Biochemist: What surface does this nanobody cover on its target, a nuclear transport factor 2 family protein from Cellvibrionaceae? Here are the sequences.

Target: MTPQALVELVTSFYHLFESGNAEAAADLLSEDIEWHNPMPEQIPFGGEYRGRAAVIAYWTELMAALEMGPMEVDQMVAQDDTVVVVGRESSTARSTGKEYQIHWVHLYKITDGKIVYVREYNHTAAMLQAFV

Starting nanobody: QVQLQESGGGLVQAGGSLRLSCKASGIIFSNYSTTWYRQAPGKERELVALILPSGDPITVDSVKGRFTISRDNVQNTVYLEMNNLKPEDTAVYYCNAWNFDTDAEYWGQGTQVTVSS

Modelled complex:
């Protein structure tokens, strides 16, 4: 796939996820997807997930913990098999009603038209303030 | 006015083949991410295949090797070639087009595919 096609795939993935179509978004993942979102213990989601079912379960936990605002993509950079996305979000922790605003980075690796690896890099200190 | 028109559905025996077409007016498919969805009675609508603006196709694992999505830019038409059809493929098939720059999204009316055992 060209760098442009890789960007298009990740953009389509975000669209499916934000439209609430988690099953369709998961169909863009490989069966053996690795998903990483390191989080401090006080945040009730995150960690490491392997396989579509585990990732969907993680998304379910995420939506249960957060009232998510719209995701805003600022930039995408693609090279070889990798897409790096820089973006922003504002979300509210349901347990406390506190809002956070962060900039994030998502790293994707793509093989044979499927996402095979994701690592989220979040401003976890800012997020933690909303959960305490 | 934008219209997506699906055609090519019908009744077919298991193991058979069909080719669905989605013809667009008012948009140019090469500027869109175009997706075939299907919905069986009592089930949620599910993604089957999509073709990126670049022309790169993606299919879900359950139909991989049996279904092929393609685009003809001259005819402004997206196809779904369905081979080795199974009764579980019975559904209404919908064409969807989405432009990620404008966030414009359009749906066709659907075409019925019925696979008899």
């Amino acid at each position: 796939m060209t760098p442009q096609a890789l960007v298009e795939l990740v953009t389509s993935f975000y669209h499916l996820f934000e439209s609430g179509n988690a099953e369709a978004a998961a169909d863009l993942l490989s069966e053996d997807i690795e998903w990483h979102n390191p989080m401090p213990e006080q945040i009730p989601f995150g960690g490491e997930y392997r396989g579509r079912a585990a990732v969907i379960a993680y998304w379910t936990e995420l939506m249960a913990a957060l009232e998510m605002g719209p995701m805003e993509v600022d930039q995408m950079v693609a090279q070889d098999d990798t897409v790096v996305v820089v973006g922003r979000e504002s979300s509210t922790a349901r347990s406390t009603g506190k809002e956070y605003q962060i900039h994030w980075v998502h790293l994707y690796k793509i093989t044979d038209g499927k996402i095979v690896y994701v690592r989220e890099y979040n401003h976890t200190a800012a997020m933690l303030q909303a959960f305490v | 006015q934008v219209q997506l028109q699906e055609s090519g559905g019908g009744l077919v025996q298991a193991g058979g083949s069909l080719r669905l077409s989605c013809k667009a007016s008012g948009i140019i498919f090469s500027n869109y991410s175009t997706t075939w969805y299907r919905q069986a009675p009592g089930k949620e609508r599910e993604l089957v295949a999509l073709i990126l603006p670049s022309g790169d196709p993606i299919t879900v694992d359950s139909v991989k090797g049996r279904f092929t999505i393609s685009r003809d830019n001259v005819q402004n038409t997206v196809y779904l070639e369905m081979n080795n059809l199974k009764p579980e493929d019975t559904a209404v098939y919908y064409c969807n087009a989405w432009n990620f720059d404008t966030d414009a999204e359009y749906w066709g009316q659907g075409t019925q595919v019925t696979v008899s055992s």

Structural biologist: A mostly helical patch near the target's N terminus. One helical stretch presents Ala5, Glu8, Leu9, Thr11, Ser12 and His15, and another Ala24, Asp27 and Leu28, with Lys114 on a nearby strand. The nanobody, numbered sequentially along its chain, covers it with all three CDRs and some framework. Every structure and binding outcome here is a prediction, with no measurement behind it.

Biochemist: Taking the starting design as the running best, what does p.Ser54Arg in CDR2 do?

Structural biologist: It is predicted to impair binding severely. Ser54 sits against the target's Ala5 and hydrogen-bonds to Glu8 through both side chain and backbone. Arginine keeps the backbone bond but leaves Ala5 to lie along Gln4 and Glu8, forming no salt bridge. The binder's Leu50 also loses the target's Leu28. The long side chain probably fits poorly so close to the helix.

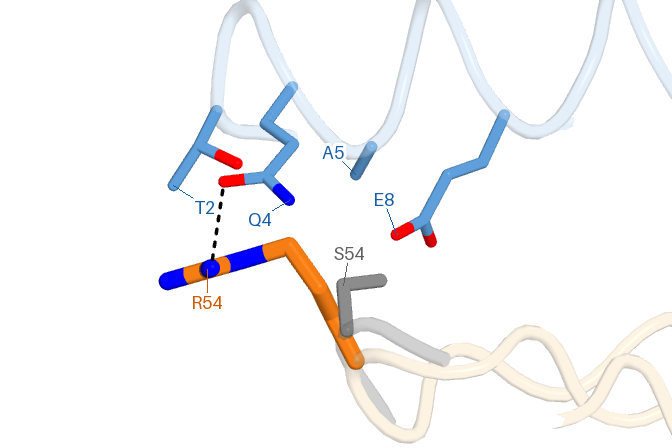
The p.Ser54Arg site, with the old side chain gray, the new one orange, and target residues Thr2, Gln4, Ala5 and Glu8 blue. Here and below, any dashes link polar atoms that lie close in one sampled model; the text follows the consensus of the predictions, so the two can differ.

Biochemist: And p.Ser54His at the same position?

Structural biologist: That mutant also ranks far lower. Histidine hydrogen-bonds to the target's Gln4 and Glu8, but the Ala5 contact goes again. Elsewhere, the binder's Ser33, Leu50 and Asp56 lose the target's Ser12, Leu28 and Met1, respectively. I infer that position 54 needs a small residue, and that new hydrogen bonds do not make up for bulk.

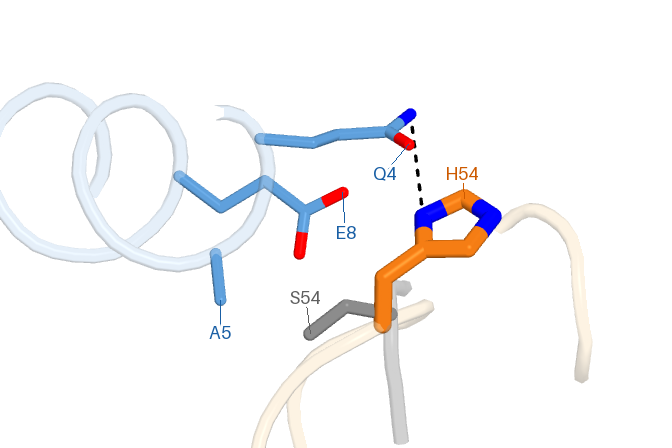
The p.Ser54His mutation beside target Gln4, Ala5 and Glu8.

Biochemist: What about p.Ser33Phe, in CDR1?

Structural biologist: By the model, it is much less likely to bind. Ser33 hydrogen-bonds to the target's Ser12, which a phenylalanine side chain cannot do. The nanobody adopts a different pose, with the ring against the target's Val105 and Tyr121. That suggests the original arrangement does not readily accommodate it.

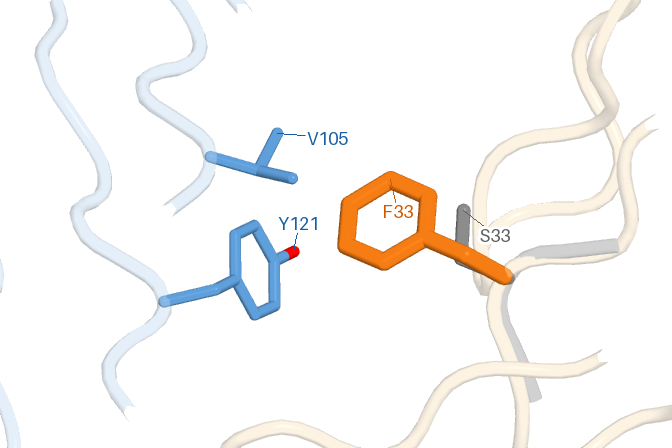
The p.Ser33Phe mutation with target Val105 and Tyr121, the old binder laid onto the new pose.

Biochemist: How does p.Ser33Thr fare?

Structural biologist: It ranks higher and becomes the running best. Threonine keeps the hydrogen bond to the target's Ser12, while the binder's Phe100 loses contact with Glu8. The added methyl group may steady the hydroxyl or fill a little space, though the contacts alone do not explain the gain.

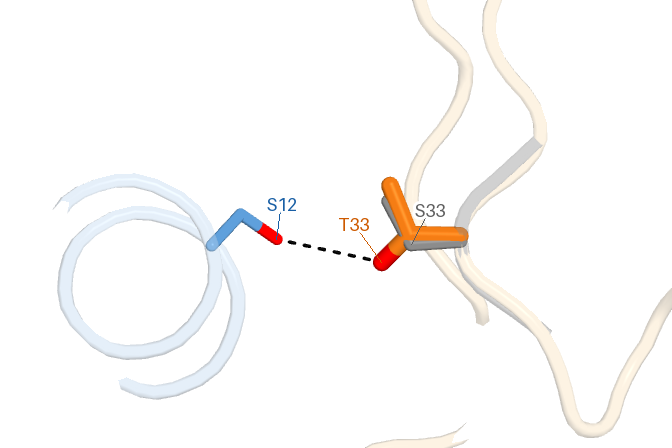
The p.Ser33Thr mutation next to target Ser12.

Biochemist: With Thr33 carried forward, what happens with p.Leu52Arg in CDR2?

Structural biologist: The mutation is predicted to be strongly deleterious. Leu52 rests against the target's Glu8 and Leu9. With arginine the pose changes, and the new side chain lies on the target's Tyr49, hydrogen-bonding to it and to the backbone of Gly46. A long, charged group seems ill suited to covering Leu9, even with an acid next door.

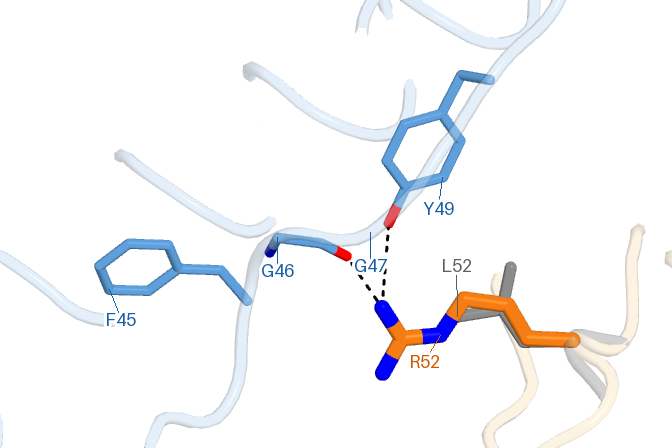
The p.Leu52Arg mutation with target Phe45, Gly46, Gly47 and Tyr49, the old binder laid onto the new pose.

Biochemist: In CDR3, what is the effect of p.Trp98Thr?

Structural biologist: It ranks far below the running best. Trp98 spreads over the target's Thr11 and His15, and also hydrogen-bonds to His15. The threonine mutant cannot be placed on the target with confidence, so I cannot describe its contacts. Presumably so short a side chain cannot replace the broad indole surface.

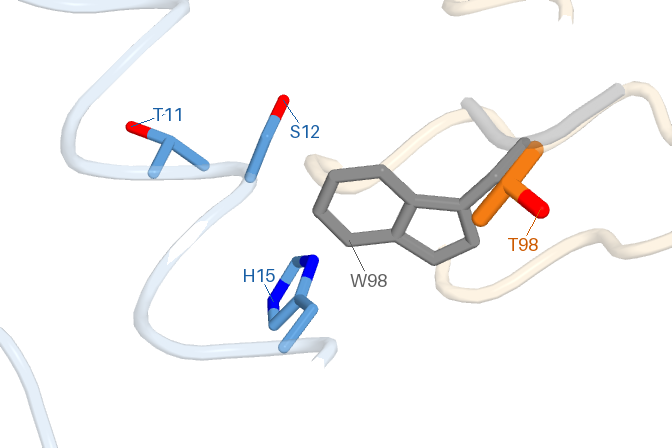
The p.Trp98Thr site with target Thr11, Ser12 and His15.

Biochemist: What does p.Pro53Ala do to CDR2?

Structural biologist: It is predicted to be neutral, so Pro53 stays. Proline leans on the target's Glu8, whereas alanine, which has a backbone NH, makes a backbone hydrogen bond to it. The binder's Trp98 gains contact with Ser12, and Phe100 regains Glu8. Against that, the binder loses the Thr33 bond to Ser12, the Ser54 side-chain bond to Glu8 and an Asp56 contact with Ala5. These changes appear to balance.

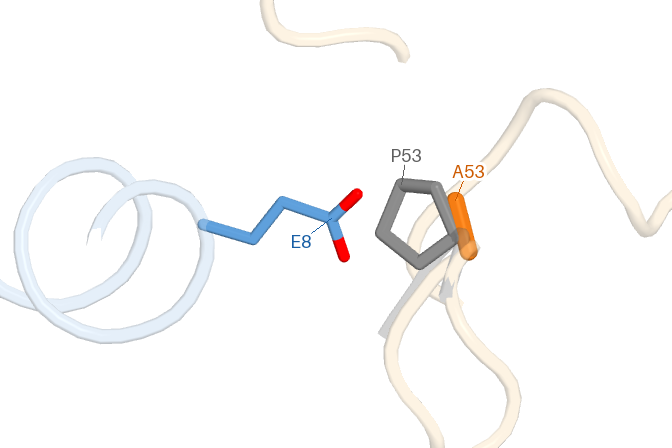
The p.Pro53Ala mutation beside target Glu8.

Biochemist: And p.Glu105Asn, in CDR3?

Structural biologist: The ranking is essentially unchanged, and Glu105 is retained. Glutamate hydrogen-bonds to the target's His15, which the shorter asparagine only grazes. The binder's Asp56 also slips off Ala5. This hydrogen bond seems dispensable, perhaps because Trp98 already engages His15.

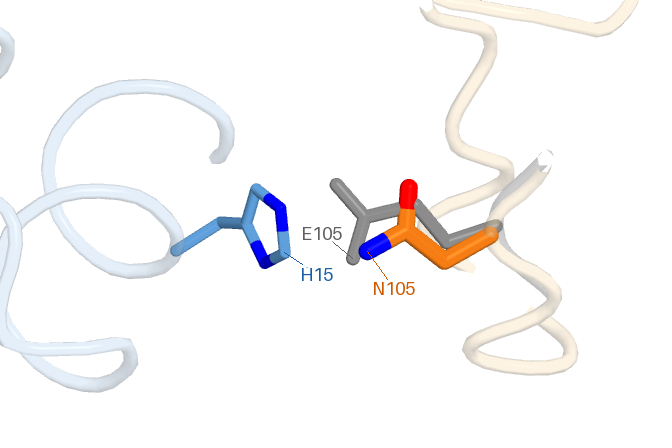
The p.Glu105Asn mutation near target His15.

Biochemist: How about p.Ile58Leu, in CDR2?

Structural biologist: The model makes that mutant much less likely to bind. Ile58 nestles against the target's Leu9, while leucine contacts Leu28 and Lys114 instead. The two side chains are equally large and similarly hydrophobic, so shape is the likely cause. Isoleucine branches closer to the backbone, which may be what lets it cover Leu9.

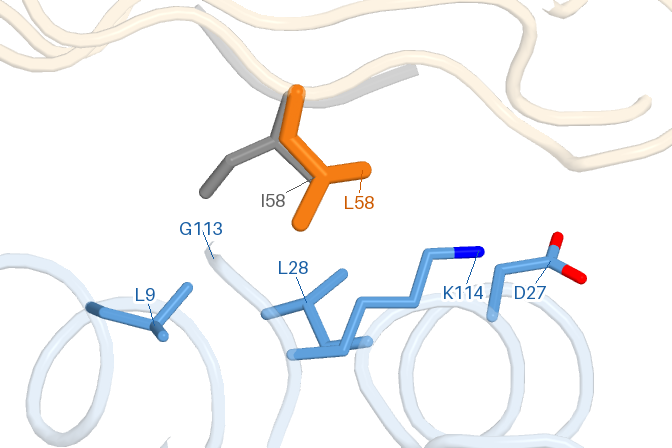
The p.Ile58Leu mutation among target Leu9, Asp27, Leu28, Gly113 and Lys114.

Biochemist: Back at position 52, what comes of p.Leu52Thr?

Structural biologist: A large drop in rank. Threonine still touches the target's Glu8 and adds a hydrogen bond to it, but no longer reaches Leu9. The binder's Ser54 and Asp56 lose Ala5 and Met1, and its Glu44 comes near the target's Glu23, a like charge. Both replacements for Leu52 give up Leu9, which suggests that hydrophobic contact there matters more than polar bonding.

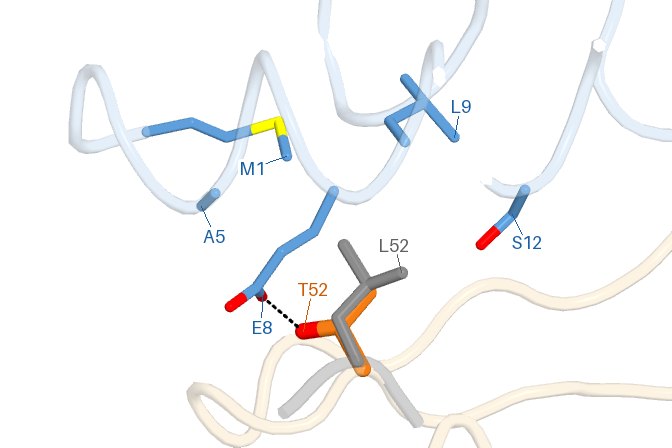
The p.Leu52Thr mutation with target Met1, Ala5, Glu8, Leu9 and Ser12.

Biochemist: What is the prediction for p.Phe100Pro in CDR3?

Structural biologist: It is predicted to improve binding, and joins Thr33 in the running best. Phe100 lies against the target's Thr11, while proline hardly reaches it, so the contacts do not account for the benefit. Proline restricts the backbone and might hold CDR3 in a useful shape, but that is conjecture.

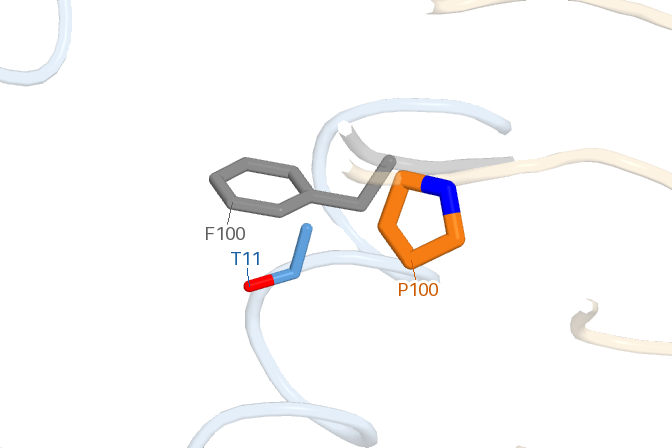
The p.Phe100Pro mutation near target Thr11.

Biochemist: On that background, how does p.Thr33Tyr compare?

Structural biologist: It ranks lower, so Thr33 remains. Tyrosine trades the hydrogen bond to the target's Ser12 for contact across Glu8, Thr11 and Ser12. The binder's Ile58 also gains Gly113, and Pro100 settles against Thr11, yet the added contact brings no advantage. Taken with phenylalanine, this suggests that an aromatic ring is too bulky here.

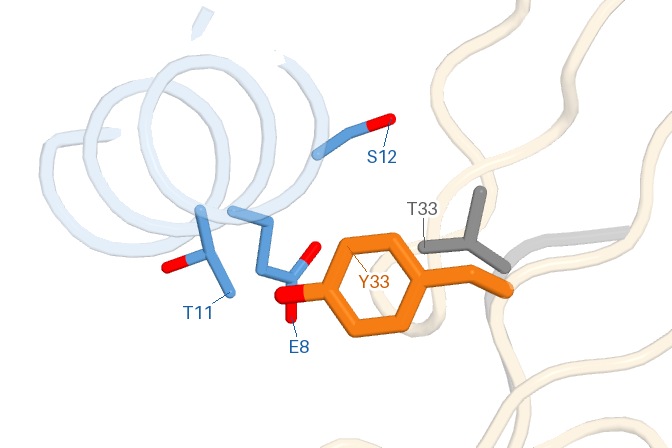
The p.Thr33Tyr mutation against target Glu8, Thr11 and Ser12.

Biochemist: What happens with p.Trp98Gln?

Structural biologist: It is predicted to impair binding greatly. Glutamine still touches the target's His15, but loses both the hydrogen bond to it and the contact with Thr11. Neither smaller polar residue stands in for tryptophan, probably because the position needs a ring wide enough to span Thr11 and His15.

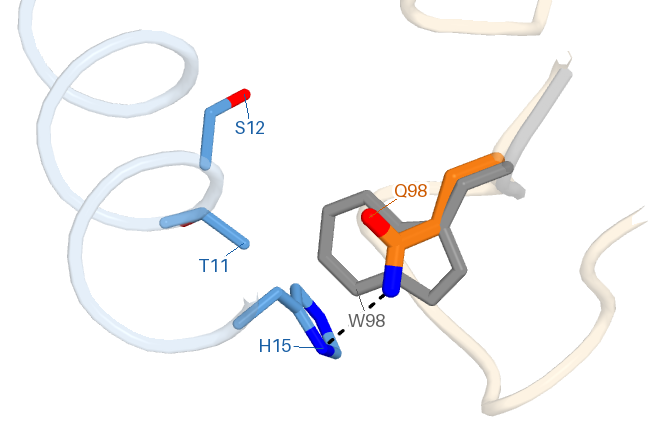
The p.Trp98Gln mutation with target Thr11, Ser12 and His15.

Biochemist: And p.Asp56His, in CDR2?

Structural biologist: By the model, it is about as likely to bind as the running best, which keeps Asp56. Both side chains rest against the target's Met1, at the very end of the chain. That contact apparently does not depend on a negative charge.

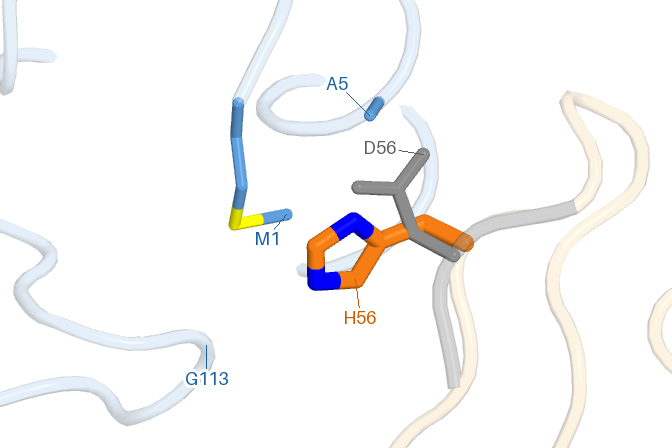
The p.Asp56His mutation near target Met1, Ala5 and Gly113.

Biochemist: Where does p.Pro53Val rank?

Structural biologist: About level, and it is not carried forward. Like alanine, valine replaces proline's contact with the target's Glu8 with a backbone hydrogen bond, while the binder's Thr33 loses its bond to Ser12. Position 53 seems to tolerate small nonpolar residues, and that Thr33 bond is apparently not essential in itself.

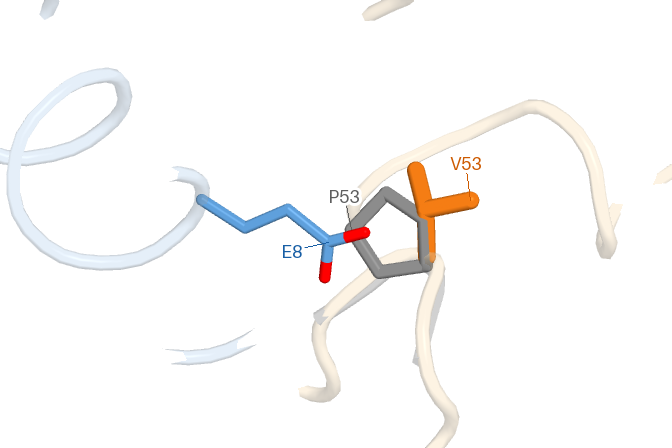
The p.Pro53Val mutation beside target Glu8.

Biochemist: Which design is best overall?

Structural biologist: The p.Ser33Thr/p.Phe100Pro mutant. It ranks far higher than the starting nanobody, and its interface is predicted with confidence.

Its sequence is: QVQLQESGGGLVQAGGSLRLSCKASGIIFSNYTTTWYRQAPGKERELVALILPSGDPITVDSVKGRFTISRDNVQNTVYLEMNNLKPEDTAVYYCNAWNPDTDAEYWGQGTQVTVSS

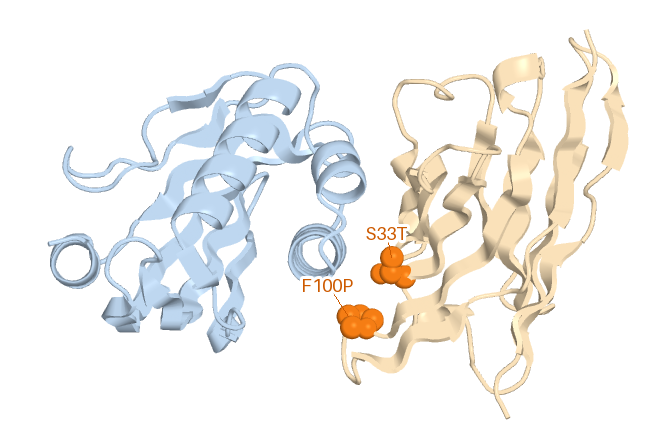
The whole final complex, with the target pale blue, the binder pale orange, and the side chains changed by p.Ser33Thr/p.Phe100Pro as orange spheres.

Biochemist: So what does this target want from a binder?

Structural biologist: The predictions favor a close fit along its N-terminal helix. The binder's Leu52 and Ile58 supply hydrophobic side chains of the right shape for the target's Leu9, and Trp98 lays a broad ring over Thr11 and His15. Small hydroxyl-bearing residues suit the tight spots, with Ser54 by the target's Ala5 and Glu8, and Thr33 by Ser12. At binder position 100, proline is preferred to phenylalanine, while positions 53, 56 and 105 tolerate the substitutions tried.

Other contacts are present at both start and finish but are never mutated, so their importance is unknown. The binder's Leu47 and Val60 touch the target's Ala24 and Asp27, and its Thr59 backbone bonds to Lys114. Its Asp61 forms salt bridges with the target's Arg52 and Lys114, despite lying near Glu31.

The predictions argue against bulky residues at binder positions 33 and 54, smaller polar ones at 98, and any change at 52 or 58 that gives up the target's Leu9, even in exchange for a new hydrogen bond.